# Reading a minibinder interface on a single-stranded DNA-binding protein

A tyrosine on a loop stands out in this site on a single-stranded DNA-binding protein from Eubacteriales, beside strands bearing lysines and further aromatic residues. The binder has 78 residues and three helices. Every structure and outcome here is computed, not measured.

Target sequence: MELKIEKKTGVLFIDNATIMFKNFSGKPSAYNAEGNRNFALVIPTREMADALASDGWNVKIKDGINPGDEPRMHLSVKIKFGRSGPNIYLTSGKNRRQLTEDEVEILDRISIARVDLDIRPYDWVTQEGTKNEKRGRAAYLQNMYVVQNIDRFAQRFAEEEAPDDEDELPFK

Starting binder: MLTEEDLKEIYRYYYFGQRIAQAPSDEEVAEIRAEIKPLSERLMELIQDPDYDEEEIRELFHQVDGLQDLLYDHKFDQ

A model of the two together, with the target as the first chain:
């Protein structure tokens, strides 16, 4: 995983990410409101987790259950469709398309080979100045580039069907 | 201007706030839920005003969203 931070905006640019606990469909639970789409960005090293936490990100660091287990470290990422986001692209073989809000839940069901993504920060505070003050830096998905993991057999069919002008878009 | 999706999320947070008051929880989770509920109710109240302040609503929405992150992280303590 490669991480770069845009100095002016604080946007995180992340190449070759691992994501877990995918909820692109927005399933409700005792811990999640209905319609809230999210996933966990896995943070591969304690050094990276500590750097992100020091910068204000709400990083969860959980020691392993058994002695010698690696720590579990992640950042929860929110997916909010609206005026500013997100753009989500799915590549399956040679076919690339942008997923709409109604289509994005497919990401809960497919095997993923690669993810690159951009995260926008939002600093929030509640009960500021009190003993009960809470604050954090929320992670909102800005862009996401997903490559679907397809088997060799399906990949050959996709290559046979690829058009010469695969970037061409239909006129509206 | 608030989008249709913004309004849906505010309604969903309202119903979530009502629902989570009934779920069993430990003290830390209960504290977070107790903060979410009145904020989600305030959001619902604010959008009823035809002259609502969009910036105030977005600020409050991000506070609820942030508390939801803290609550969601407790899922991984299980």
């Amino acid at each position: 995983m490669e991480l770069k931070i845009e100095k002016k905006t604080g946007v995180l640019f992340i190449d070759n990410a691992t994501i877990m606990f995918k909820n692109f469909s927005g399933k409700p639970s005792a811990y999640n409101a209905e319609g809230n789409r999210n996933f966990a960005l896995v943070i591969p090293t304690r050094e990276m987790a500590d750097a992100l936490a020091s910068d204000g990100w709400n990083v969860k660091i959980k020691d392993g259950i058994n002695p010698g287990d690696e720590p579990r470290m992640h950042l929860s990422v929110k997916i909010k469709f609206g005026r500013s986001g997100p753009n989500i692209y799915l590549t399956s073989g040679k076919n690339r398309r942008q997923l709409t809000e109604d289509e994005v839940e497919i990401l809960d069901r497919i095997s993923i080979a690669r993810v690159d993504l951009d995260i926008r920060p939002y600093d929030w505070v509640t009960q500021e100045g009190t003993k009960n003050e809470k604050r954090g830096r929320a992670a909102y998905l800005q862009n996401m580039y997903v490559v679907q993991n397809i088997d060799r057999f399906a990949q050959r069919f996709a290559e046979e069907e690829a058009p010469d002008d695969e970037d061409e878009l239909p006129f509206k | 201007m608030l989008t249709e999706e913004d309004l849906k999320e505010i309604y969903r947070y309202y119903y979530f706030g009502q629902r989570i008051a009934q779920a069993p929880s430990d003290e830390e989770v209960a504290e977070i839920r107790a903060e979410i509920k009145p904020l989600s109710e305030r959001l619902m109240e604010l959008i009823q005003d035809p002259d609502y302040d969009e910036e105030e609503i977005r600020e409050l929405f991000h506070q609820v969203d942030g508390l939801q992150d803290l609550l969601y992280d407790h899922k991984f303590d299980q």

Substitutions always refer to the binder, and target residues are marked as such. Each trial is built on, and compared with, the best design so far.

## Trial 1: R19K and E35D

R19, in helix 1, makes no lasting contact. E35, in helix 2, hydrogen-bonds to target T126 and Q127 and forms a salt bridge with target K134. Does this pair make a stronger binder, a weaker binder, or no change?

Prediction: No change, and the starting design stays. K19 also stays clear, while the shorter D35 keeps only the salt bridge, suggesting that the hydrogen bonds are dispensable.

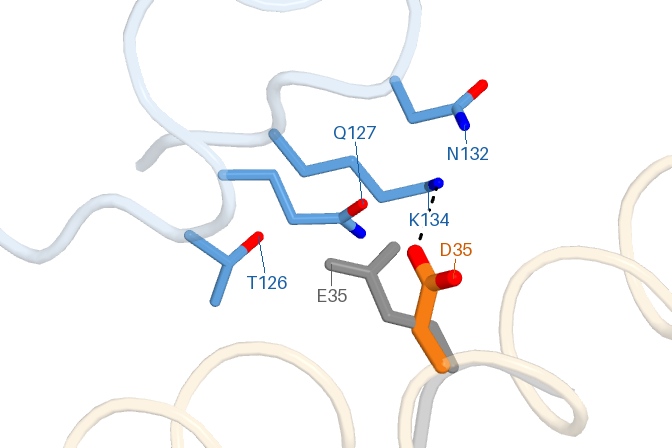
E35D near target T126, Q127 and K134, with the old side chain gray, the new one orange and target residues blue. These views use one predicted model apiece and draw its polar contacts as dashes; the text counts only contacts that most of the models share.

## Trial 2: E9K and Y72Q

E9, in helix 1, pairs with target K80. Y72, in helix 3, lies against target Y31, N32 and N38, hydrogen-bonding to the last. Do these substitutions weaken binding?

Prediction: Yes, they do. K9 turns to target F81 and E101, while Q72 bonds to the backbone of target Y31 and leaves target N38. Either the charge reversal or the lost ring could be responsible.

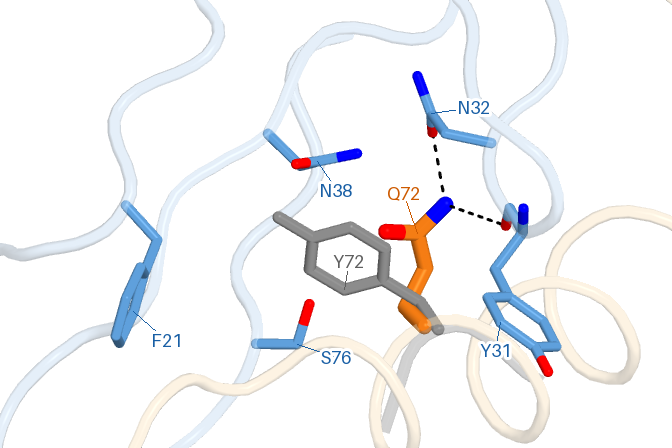
Y72Q with target Y31, N32 and N38.

## Trial 3: R33W

R33, in helix 2, hydrogen-bonds to the backbone of target A30. Is R33W likely to strengthen binding?

Prediction: Yes, likely, and it is carried forward. W33 keeps the bond and also rests against target A30, as binder P24 now does. The indole probably helps by covering nonpolar surface while still donating a hydrogen bond.

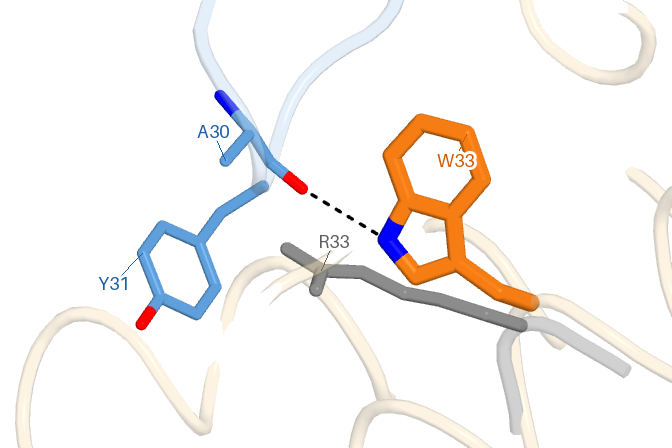
R33W beside target A30 and Y31.

## Trial 4: F16Y and H74W

F16, in helix 1, touches target N32 and A33. Binder H74, in helix 3, touches target Y31. Are F16Y and H74W worth making?

Prediction: Probably not; binding falls sharply. Y16 bonds to the backbone of target S29 but leaves target N32, and W74 still meets target Y31. Binder W33 no longer lies against target A30, so extra bulk may disturb the fit around this loop.

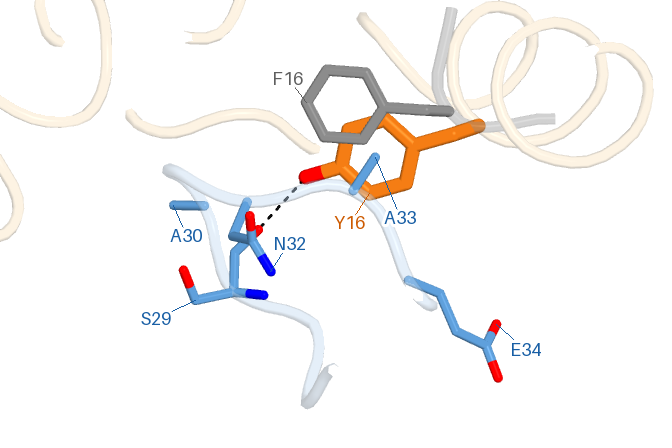
F16Y with target S29, N32 and A33.

## Trial 5: F16V and Q63K

F16 covers target N32 and A33. Q63, in helix 3, touches target V125 and T126 and bonds to the former's backbone. Does this variant gain or lose affinity?

Prediction: It loses affinity. V16 touches target E34 instead, and K63 keeps its neighbors without the hydrogen bond. Phenylalanine may fit position 16 best, though neither replacement is tested alone.

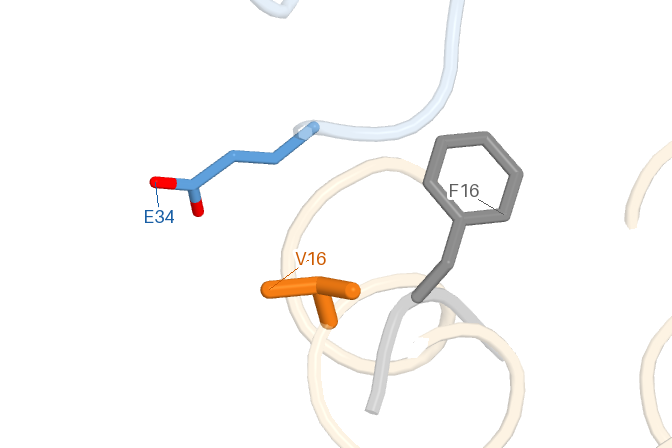
F16V near target E34, with the old binder laid onto the new pose.

## Trial 6: D77S

D77, ending helix 3, forms a salt bridge with target K60 and a backbone hydrogen bond with target K62. Is the D77S binder stronger, weaker, or unchanged?

Prediction: Unchanged, so D77 stays. Serine keeps only the backbone bond. The salt bridge apparently adds little, as is common where water competes for the charges.

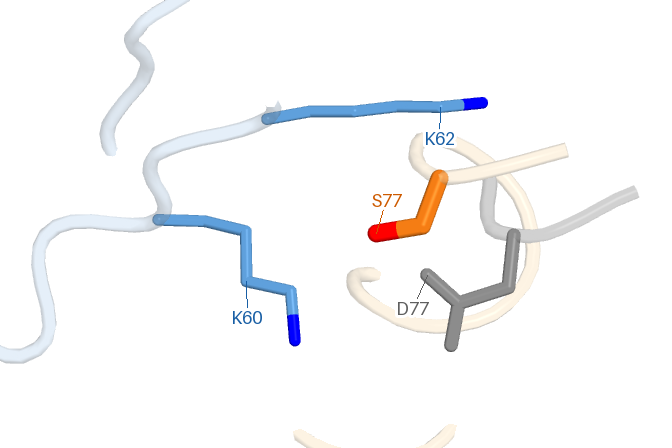
D77S with target K60 and K62.

## Trial 7: Y72L and F76I

Y72 now touches target N32 and N38, bonding to the latter. F76, also in helix 3, lies against target F21 and H74. Does replacing both rings weaken binding?

Prediction: No, it strengthens it, and both substitutions are carried forward. L72 and I76 keep those neighbors, although the bond to target N38 goes. Compact hydrophobic side chains may settle more easily against the strands, but the credit belongs to the pair.

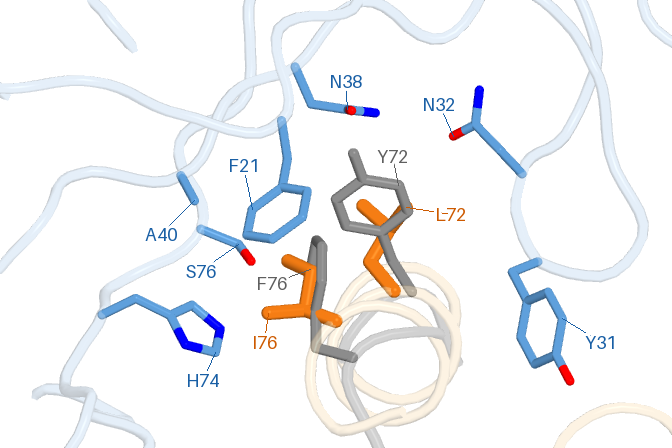
Y72L and F76I among target F21, N32, N38 and H74.

## Trial 8: H62F and L72G

H62, in helix 3, sits against target Y122 and Y140, and L72 against target N32 and N38. Are H62F and L72G likely to strengthen binding?

Prediction: No, they probably weaken it greatly. F62 keeps both tyrosines, but G72 only grazes target Y31. Glycine is the likelier cause, since it removes packing surface and tends to destabilize helices.

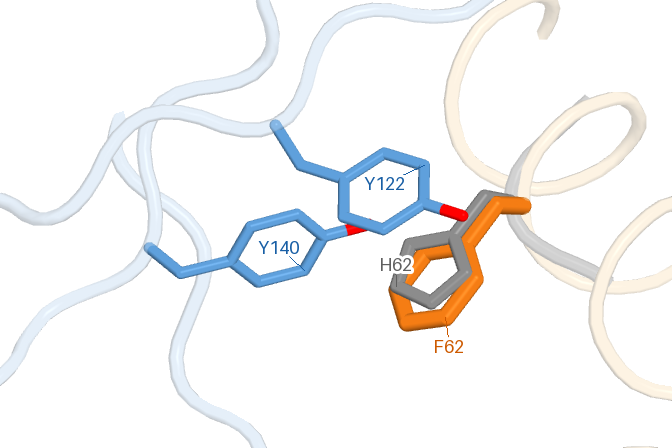
H62F with target Y122 and Y140.

## Trial 9: E9D and D65E

E9 and helix 3's D65 both pair with target K80, and D65 also contacts target K78 and Y140. Is swapping the two acids worthwhile?

Prediction: Not for binding; no change is expected, and neither is kept. Both salt bridges survive, and E65 adds another to target K78. Charge may matter more than length beside these flexible lysines.

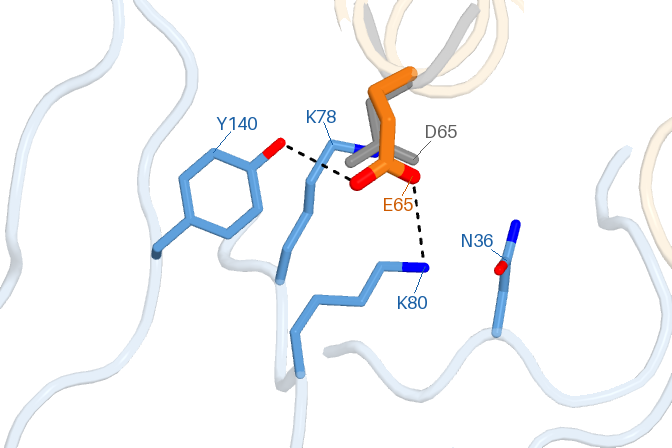
D65E with target K78, K80 and Y140.

## Trial 10: L71I and D73S

In helix 3, L71 rests on target Y31, and D73 hydrogen-bonds to target H74 and S76. Does this variant gain or lose affinity?

Prediction: It loses a great deal. I71 still touches target Y31, and S73 bonds to target N58 and S76. However, binder P24 and W33 lose contacts with the loop at target A30. Branching near the backbone at position 71 may shift that loop, though the lost acid could also matter.

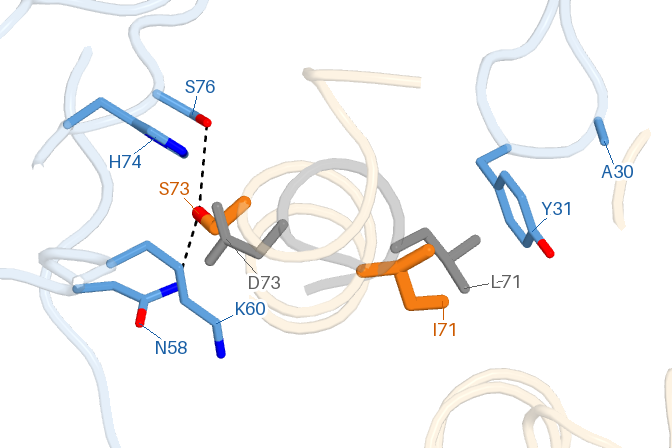
D73S and L71I with target Y31, N58, H74 and S76.

## Trial 11: E35N and L71K

E35 engages target T126, Q127 and K134, while L71 touches target Y31. Where does this pair belong: stronger, weaker, or no change?

Prediction: A much weaker binder. Neither new residue holds a contact, and binder P24 and W33 again lose loop contacts. Both the missing salt bridge and the missing hydrophobic partner for target Y31 are plausible causes.

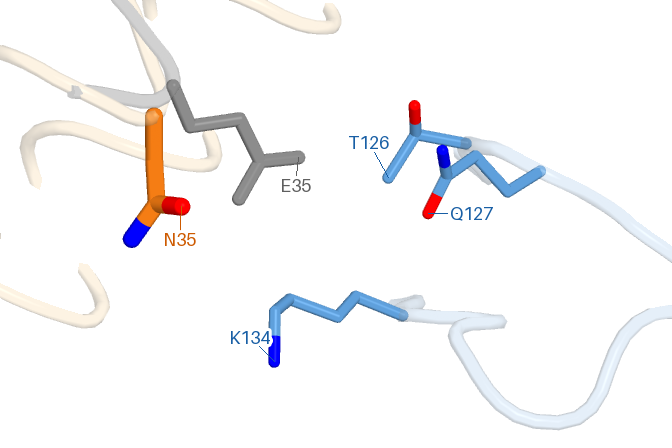
E35N near target T126, Q127 and K134.

## Trial 12: Q22N

Q22, in helix 1, has no consistent target partner. Does Q22N weaken binding?

Prediction: No, binding looks unaffected, and Q22 stays. N22 merely brushes target A30, so the position seems peripheral.

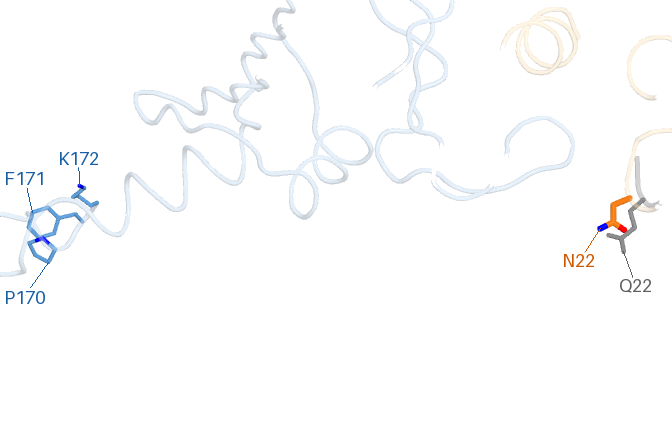
Q22N with target P170, F171 and K172.

## Trial 13: F61L and Q68N

In helix 3, F61 skims target K80. Q68 touches target N32 and bonds to the backbone of target Y31 and A33. Are F61L and Q68N likely to strengthen binding?

Prediction: Yes, likely, and both are carried forward. L61 makes no regular contact, while N68 bonds to target N32, N36 and the A33 backbone. Binder H62 gains a bond to target Y140. The shorter amide seems well matched to the asparagine-rich loop, though its effect is not isolated.

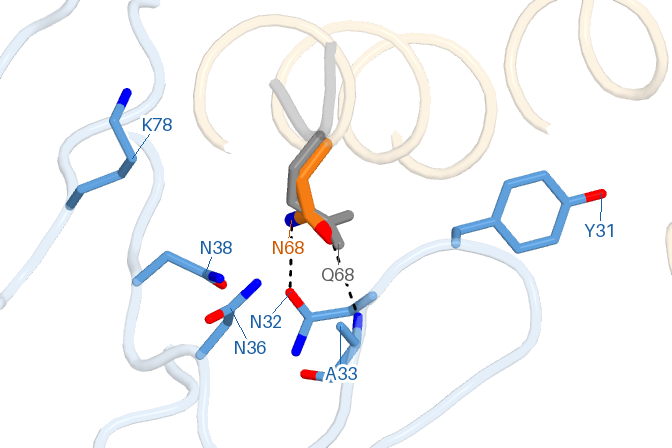
Q68N among target Y31, N32, A33 and N36.

## Trial 14: L72Y and I76N

L72 meets target N32 and N38, and I76 meets target F21 and H74. Are L72Y and I76N worth making?

Prediction: Probably not; binding drops steeply. Y72 bonds to the backbone of target F21 and touches target N38 and S76, while N76 keeps only target F21. Earlier designs accommodate Y72, so suspicion falls more on a polar amide beside aromatic rings.

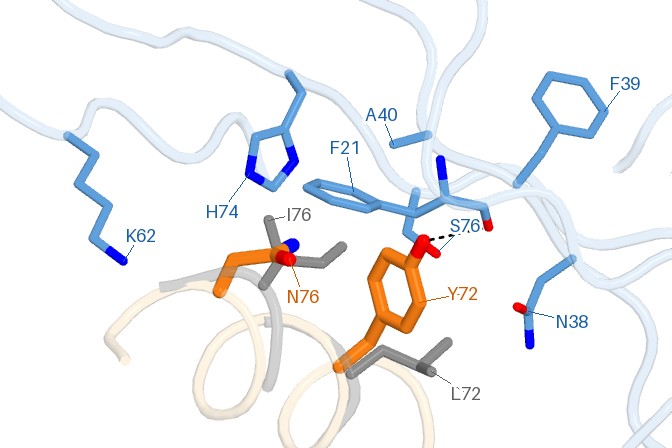
L72Y and I76N with target F21, N38, H74 and S76.

## Trial 15: N68Y

N68 hydrogen-bonds to target N32, A33 and N36. Does the N68Y variant gain or lose affinity?

Prediction: It loses affinity, by a wide margin. Y68 leans on target N32 and A33 without those bonds. As the only substitution, it suggests that a bulky ring cannot replace an amide here.

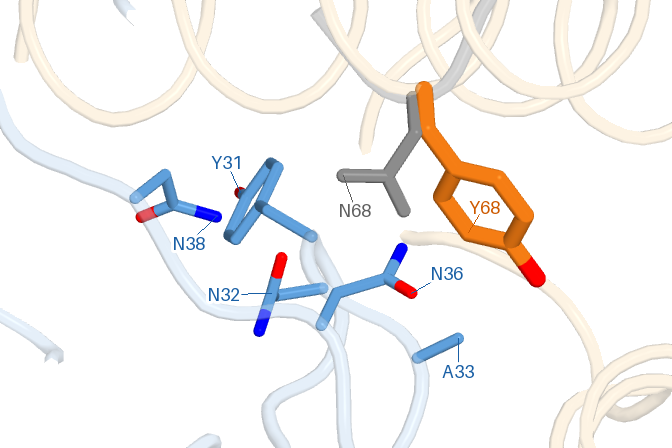
N68Y with target N32, A33 and N36.

## Trial 16: L2F and E59H

L2, in the opening loop, grazes target R83. E59, in helix 3, hydrogen-bonds to target Y122. Is the result stronger, weaker, or unchanged?

Prediction: Unchanged, and neither is kept. F2 has no stable contact and H59 hardly reaches target Y122, so both original contacts appear minor.

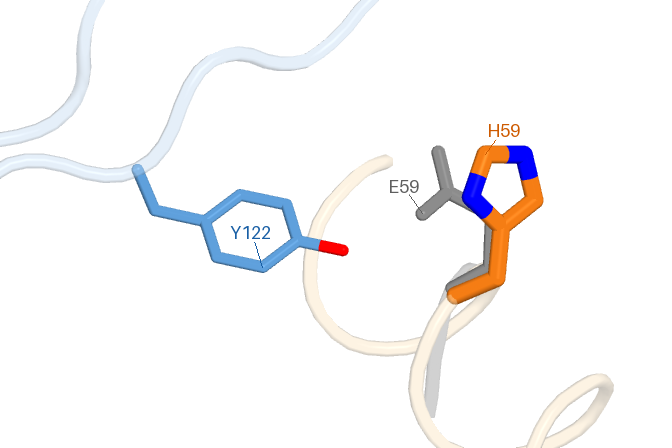
E59H near target Y122.

## Trial 17: Y13F and L72S

Y13, in helix 1, touches target A33 and bonds to target N36. L72 lies against target N32 and N38. Do Y13F and L72S weaken binding?

Prediction: Yes, severely. F13 touches target N36 without a hydrogen bond, and S72 trades leucine's contacts for a bond to target H74. Position 72 probably needs hydrophobic bulk, consistent with the glutamine and glycine variants, although the lost hydroxyl at 13 may contribute.

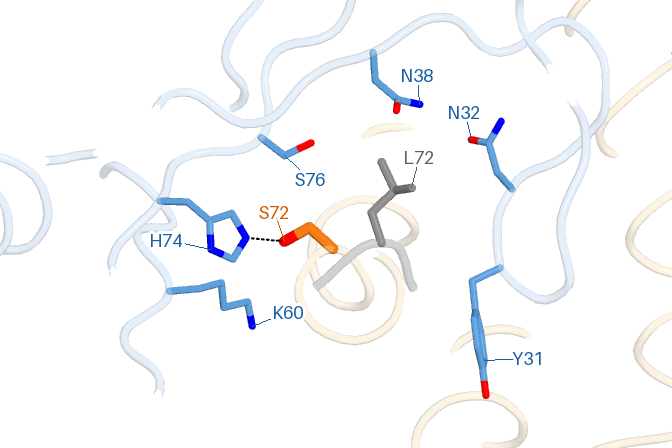
L72S with target N32, N38 and H74.

## Trial 18: E9M and L71V

E9 pairs with target K80, and L71 rests on target Y31. Are E9M and L71V likely to strengthen binding?

Prediction: No, they probably weaken it greatly. Both keep their neighbors, but the salt bridge goes and binder P24 leaves target A30 and Y31. P24 does so with every replacement of L71, hinting that leucine's shape matters, though each comes with another substitution.

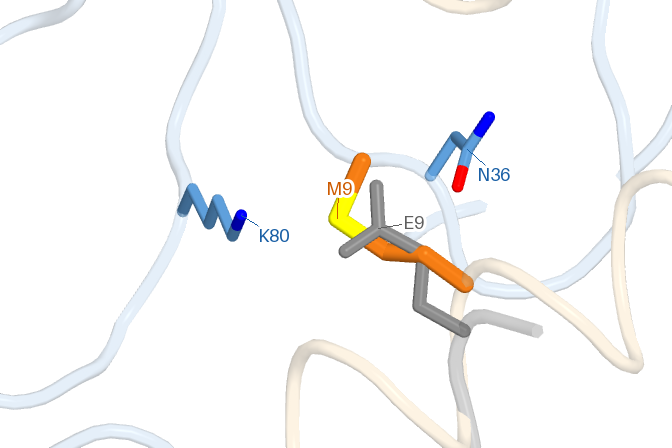
E9M near target N36 and K80.

## What this target wants from a binder

The best design overall comes from trial 13 and carries R33W, F61L, Q68N, Y72L and F76I. It is predicted to bind far better than the start, with a confidently modelled interface.

Final binder: MLTEEDLKEIYRYYYFGQRIAQAPSDEEVAEIWAEIKPLSERLMELIQDPDYDEEEIRELLHQVDGLNDLLLDHKIDQ

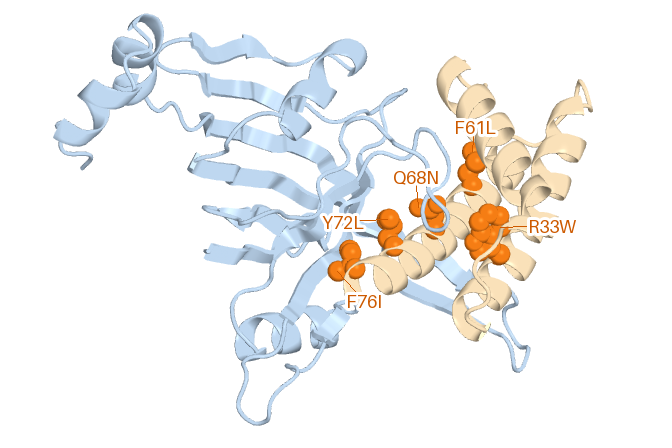
The final complex, with the target pale blue, the binder pale orange and side chains that differ from the start as orange spheres.

The predictions favor a close fit around the loop bearing target Y31: tryptophan at binder position 33, leucine at 71, phenylalanine at 16, and a hydrogen-bonding amide, preferably asparagine, at 68. Farther along helix 3, they favor compact hydrophobic residues, L72 and I76, against target N38, F21 and H74. Acids at binder positions 9, 35 and 65 complement target K80, K134 and K78, with either length apparently tolerated. Binder positions 2, 19, 22, 59 and 77 accept the changes tried.

The predictions disfavor tyrosine at 68, glycine or polar residues at 72, asparagine at 76, and replacing L71 or F16. Only the lessons from R33W, D77S, Q22N and N68Y rest on single substitutions; the others are inferred from pairs.